# Side-chain choices in a minibinder for ribonuclease H

A tryptophan on a helix of bacterial ribonuclease H marks one end of a site that stretches across neighbouring helices and strands to the N-terminal tail. This target enzyme cuts the RNA in RNA–DNA hybrids.

Target sequence: MKLQNPPENRHDTVLPLPLEVKANAWAVDAGCSGNPGAMEYQGVDLATGEHLFHFGPVLGTNNIGEFLAIVHALALMEKQGIRDKVIYSDSYNAILWVNKKKCKTTLVYNEKTAELHKVIARAEQWLRTHIVTTPIIKWETKQWGEIPADFGRK

The 93-residue minibinder meets it with two helices and the loop between them.

Starting design: QPYEDLTPEERAIYAEFERRFQAVWDEFLDQVLEVSKKYPFHLFDDKEGDEEGLRRYKRNSRKHQKIQRRLRRDYNRRIDALEEEEREALRRQ

Predicted complex (target, then binder):
Amino acid sequence: MKLQNPPENRHDTVLPLPLEVKANAWAVDAGCSGNPGAMEYQGVDLATGEHLFHFGPVLGTNNIGEFLAIVHALALMEKQGIRDKVIYSDSYNAILWVNKKKCKTTLVYNEKTAELHKVIARAEQWLRTHIVTTPIIKWETKQWGEIPADFGRK
Amino acid sequence: QPYEDLTPEERAIYAEFERRFQAVWDEFLDQVLEVSKKYPFHLFDDKEGDEEGLRRYKRNSRKHQKIQRRLRRDYNRRIDALEEEEREALRRQ
């Protein structure tokens, strides 16, 4: 199975967005080949088209990637002093996990997953120690098409 | 093309290449893990607006992404080569 290249910084003409979608936003998404399998996540700026970050692949699950993508975006926004954007995710479960500040994973702990478990614990701790006011909005794929952070896997 | 009626020889070919694809993946994952250890990007540990933390994050992220792009290209080339070898092996049946 082939993998997409890591995200690049870009400045392109902004693609049209559905009327309901806020342009002043970041979109995040995860991909995973298998369960567990090759998990990765990324984020893009909807206003500029810039690829903001990419993590992985590592041995994990799609739900872990979706959770971490949201928290990564939150932490990066805070570090950059960004307070006026929203985050889109197409994962209802990941949004719920972030709101509850707990990644409800059953991923086995072993030598290959140990680093990911450390990242999860740090993300949960970050959520417990920060006031999150950034709106996290469900991306409606049926109405709007694939989220722009989608990995495009077939 | 349906594969329900694979011969024992074709089944053996697919099994051999599945092991080889897995080996290429396992090596790639080990390489990415080593890069993550060398250039950690643990964004979650720092306060908002921390200039030093943000510079560290950007530096490590840039180095990690650069190496990761090379590793992905190498991985994809190896996968492409294995897929071609598999097709050739099946043609010889």

All structures here are predicted, and every verdict on binding is computed from them rather than measured. Each trial alters the template, meaning the best design so far, and changes always refer to binder residues.

## Trial 1

What does His64→Tyr do in the binder's second helix?

It comes out far ahead in the prediction and joins the template. Histidine has no steady partner, whereas tyrosine lies against target Phe55 and hydrogen-bonds to the Gly56 backbone. The longer aromatic side chain probably suits this strand by reaching both a ring and a backbone group.

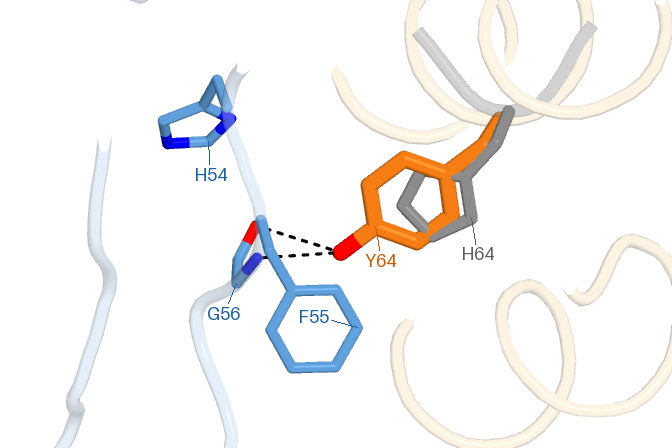
His64→Tyr beside target His54, Phe55 and Gly56, with the old side chain gray, the new one orange and the target blue. In every panel, a dashed line is a polar contact in that particular model; the text counts only contacts that most of the models share.

## Trial 2

How does the binder's loop respond to Phe41→Leu/Phe44→Tyr?

The pair is predicted to impair binding greatly, so the template stands. Leucine only grazes target Phe55 and His72, where phenylalanine rests. Tyr44 keeps most contacts in the target pocket around Val71, Ala123 and Trp126, and hydrogen-bonds to the His72 backbone. Lost packing or the cost of burying a hydroxyl could be responsible.

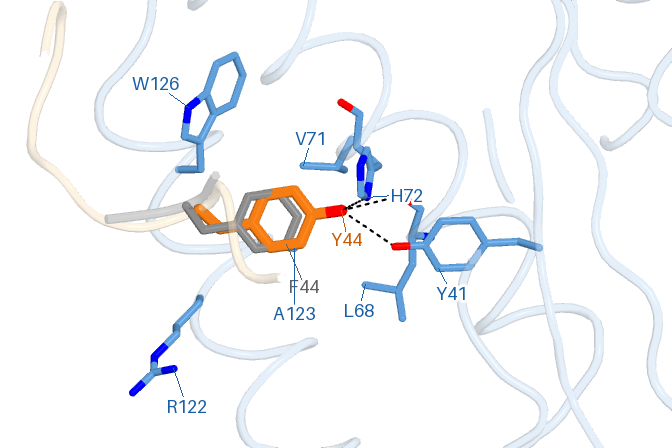
Phe44→Tyr among target Val71, His72, Arg122, Ala123 and Trp126.

## Trial 3

What follows from Arg72→Leu in the second helix?

This change is expected to hurt badly and is dropped. Arginine forms a salt bridge with target Glu40, hydrogen-bonds to the Gln4 backbone and lies along Asn5 and Pro6. Leucine holds no steady contact, apparently lacking the reach and charge to link the target's tail and strand.

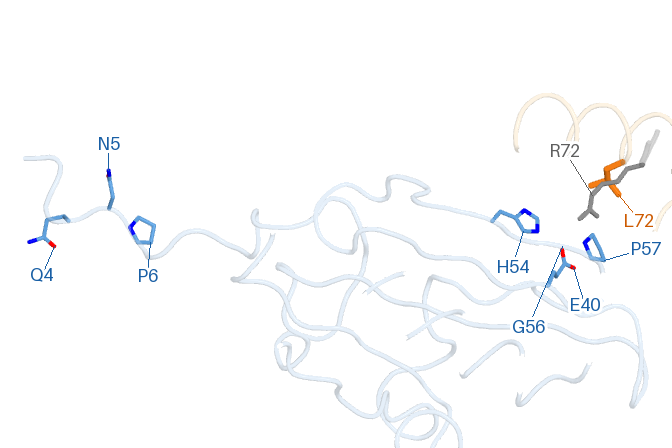
Arg72→Leu near target Gln4, Asn5, Pro6 and Glu40.

## Trial 4

How does Ser36→Tyr/Gln65→Asn fare, with a change in each helix?

It comes out ahead in the prediction and becomes the template. Serine hardly reaches target Phe55, while tyrosine meets Phe55, Glu115 and Val119. Asn65 preserves glutamine's hydrogen bonds to target His54. The added packing is the likelier explanation, although neither change is tested alone.

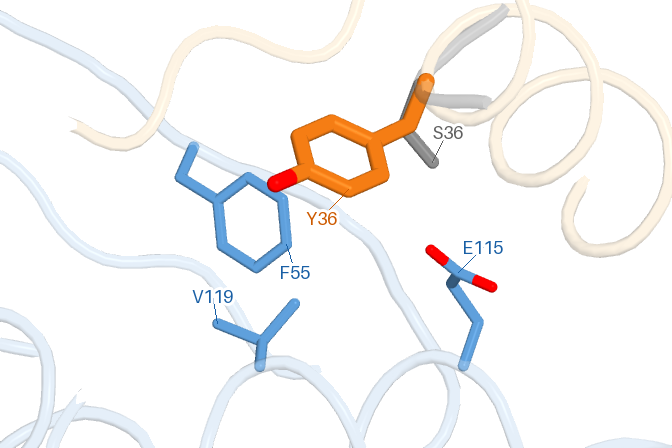
Ser36→Tyr with target Phe55, Glu115 and Val119.

## Trial 5

What happens with Glu48→Asp in the loop?

The prediction is about level, and the template keeps glutamate. A hydrogen bond from the binder's backbone to target Lys79 gives way to a glancing contact, suggesting that this bond contributes little.

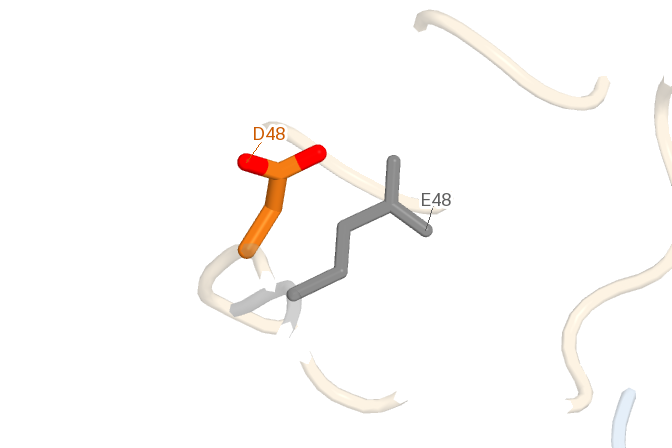
Glu48→Asp, with no target residue close enough to draw.

## Trial 6

Where does Trp25→Gln/Phe41→Tyr place the design?

It falls behind in the prediction and is set aside. In the first helix, tryptophan's packing against target Gly37 and Ala38 is traded for hydrogen bonds to Ser33. The new loop tyrosine keeps target Phe55 and bonds to the Gly56 backbone, but loses His72. The new hydrogen bonds may not repay the lost packing, though either change could be the cause.

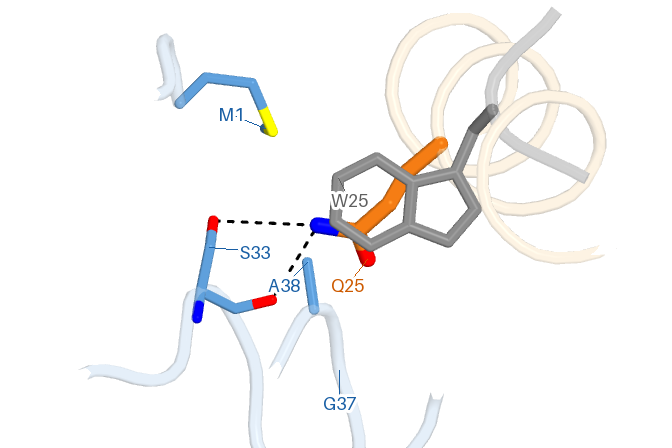
Trp25→Gln near target Ser33, Gly37 and Ala38.

## Trial 7

What is the effect of Asp30→Asn in the first helix?

Predicted binding is essentially unchanged, and the template stays. The salt bridge from position 30 to target Lys112 disappears, but binder Asp26 pairs with that lysine instead, which may compensate.

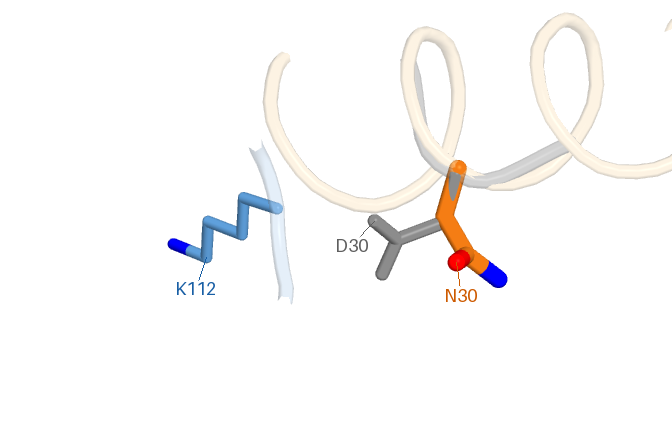
Asp30→Asn beside target Lys112.

## Trial 8

How does Tyr36→Val/Phe44→His compare with the template?

It lands far behind in the prediction and is discarded. The variant cannot be placed reliably on the target, so its contacts are unknown. In the template, Tyr36 spans target Phe55 and Val119 while Phe44 fills the Trp126 pocket. Shrinking one and making the other more polar plausibly weakens both patches.

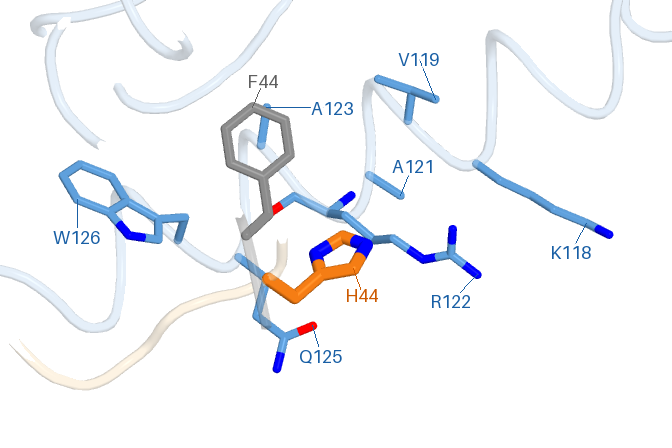
Phe44→His, overlaid on the template's pose, near target Val119, Arg122, Ala123 and Trp126.

## Trial 9

What does Asp30→Gln do?

It is expected neither to help nor to hurt, and aspartate remains. Glutamine loses the salt bridge to target Lys112 and finds no steady partner. With both neutral amides tolerated, the charge at position 30 looks dispensable.

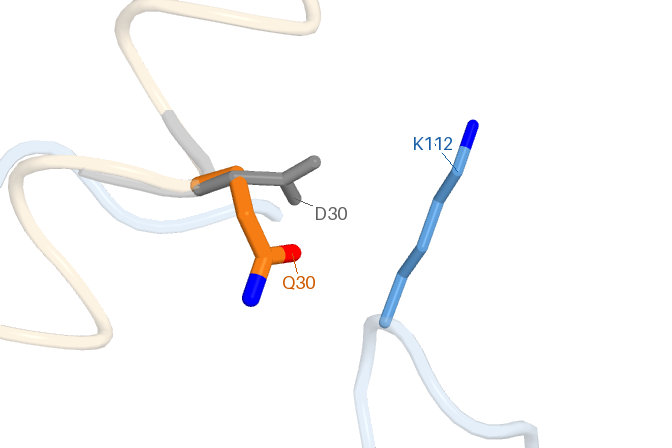
Asp30→Gln beside target Lys112.

## Trial 10

How does Tyr75→Phe fare in the second helix?

The prediction hardly moves, so the template is retained. Tyrosine touches target Met1 and hydrogen-bonds to its backbone, while phenylalanine settles against Leu3. The hydroxyl appears unnecessary.

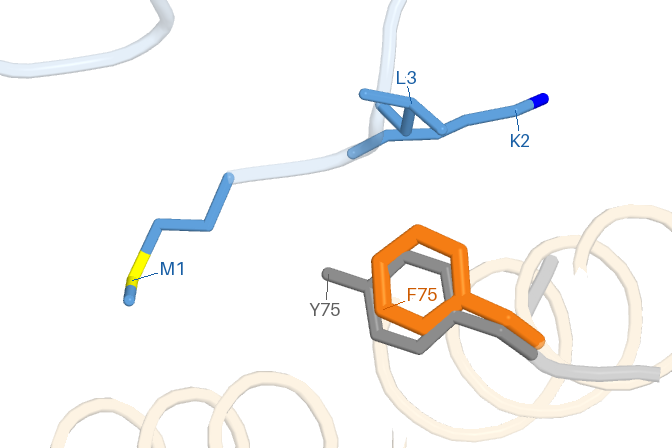
Tyr75→Phe with target Met1, Lys2 and Leu3.

## Trial 11

What comes of Phe41→Asp/Leu54→Tyr?

Binding is predicted to suffer greatly, and neither change is kept. Aspartate loses target Phe55 and only brushes His72. In the second helix, Tyr54 retains leucine's contacts with target Lys79 and Gln80, adding Leu76 and a hydrogen bond to Gln80. Putting a charge in place of the loop's ring seems the likelier cause, but it is not isolated.

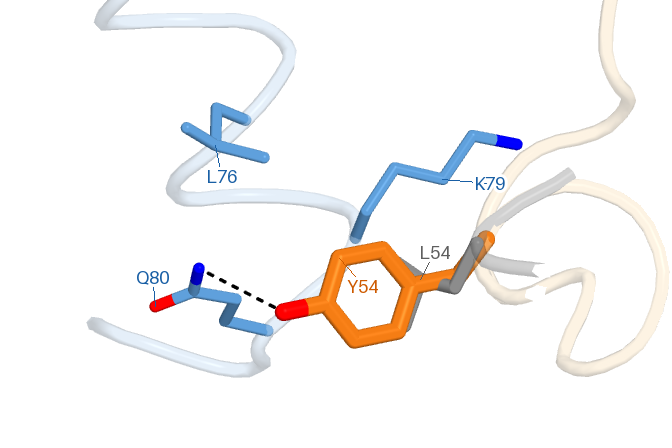
Leu54→Tyr against target Leu76, Lys79 and Gln80.

## Trial 12

How does the second helix take Asn65→Tyr/Arg72→Ile?

The pair is expected to hurt severely, leaving the template as it is. Tyr65 keeps the bonds to target His54 and adds contacts with Pro6 and the strand backbone. Ile72 still touches the target's tail but loses the Glu40 salt bridge and Gln4 hydrogen bond. Those losses echo trial 3 and may outweigh the additions.

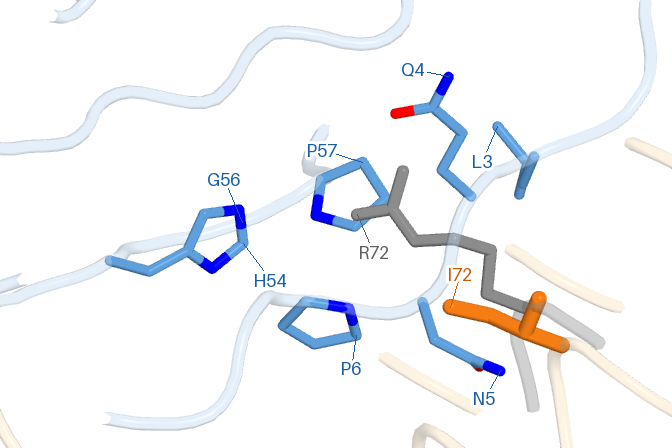
Arg72→Ile along target Leu3, Gln4, Asn5 and Pro6.

## Trial 13

What happens with Tyr75→Ala?

It finishes roughly even in the prediction, and tyrosine stays. Alanine gives up target Met1 and makes no steady contact, while binder Trp25 picks up target Lys2 and Leu3. Together with trial 10, this suggests that even the ring is optional.

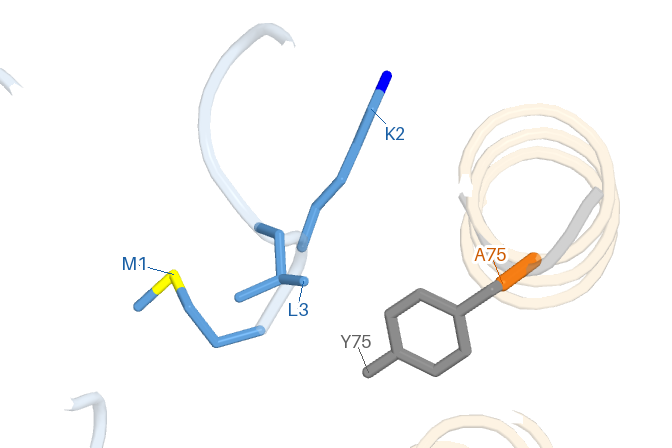
Tyr75→Ala near target Met1, Lys2 and Leu3.

## Trial 14

What is the result of Tyr64→Ile/Asp80→Ser in the second helix?

The combination is predicted to impair binding and is not carried forward. Isoleucine loses tyrosine's hold on target Phe55 and Gly56, and serine replaces a salt bridge to target Lys2 with a hydrogen bond. Trial 1 points toward position 64, though position 80 may contribute.

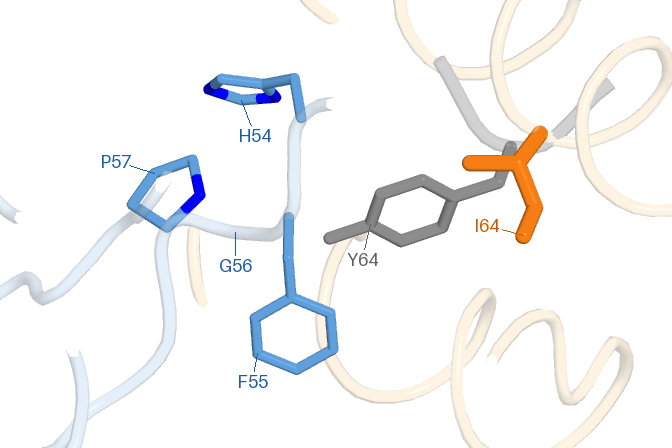
Tyr64→Ile beside target His54, Phe55, Gly56 and Pro57.

## Trial 15

How does Leu54→Trp/Arg72→Met compare?

It comes out far behind in the prediction, and the template holds. Tryptophan keeps target Lys79 and exchanges Gln80 for Leu76. Methionine follows the target's tail but lacks arginine's bonds to Glu40 and Gln4. Every nonpolar replacement tried at position 72 shares that loss, making it a likely cause, although tryptophan's part is unresolved.

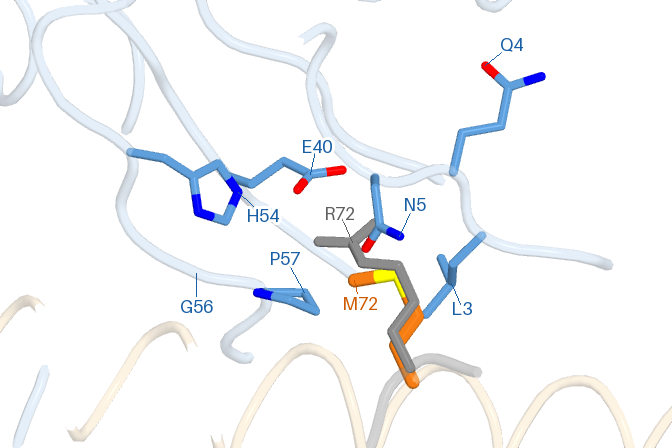
Arg72→Met near target Leu3, Gln4, Asn5 and Glu40.

## What the target wants

The best design overall is the template from trial 4. It carries Ser36→Tyr/His64→Tyr/Gln65→Asn and comes out far ahead of the start in the prediction, with a confidently modelled interface.

Final design: QPYEDLTPEERAIYAEFERRFQAVWDEFLDQVLEVYKKYPFHLFDDKEGDEEGLRRYKRNSRKYNKIQRRLRRDYNRRIDALEEEEREALRRQ

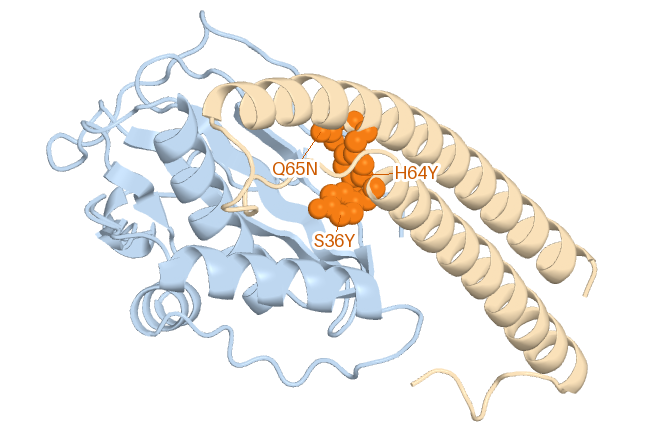
The whole final complex, with the target pale blue, the binder pale orange and the side chains that differ from the start as orange spheres.

The predictions favor aromatic binder side chains around target Phe55. Tyr64, whose hydrogen bond reaches the strand backbone, has the clearest support. Tyr36 and Phe41 are supported by paired changes only, as are Phe44 in the target's Trp126 pocket and Trp25 against target Gly37 and Ala38.

They also favor arginine at binder position 72, long and positively charged, to engage both target Glu40 and the tail's backbone. Binder positions 30, 48 and 75 tolerate the substitutions tried.

The predictions argue against a nonpolar residue at position 72, and against variants that make the interface aromatics at 36, 41, 44 or 64 smaller or more polar. Extra hydrogen bonds alone are no sign of improvement, since several variants gain them and still fall behind in the prediction.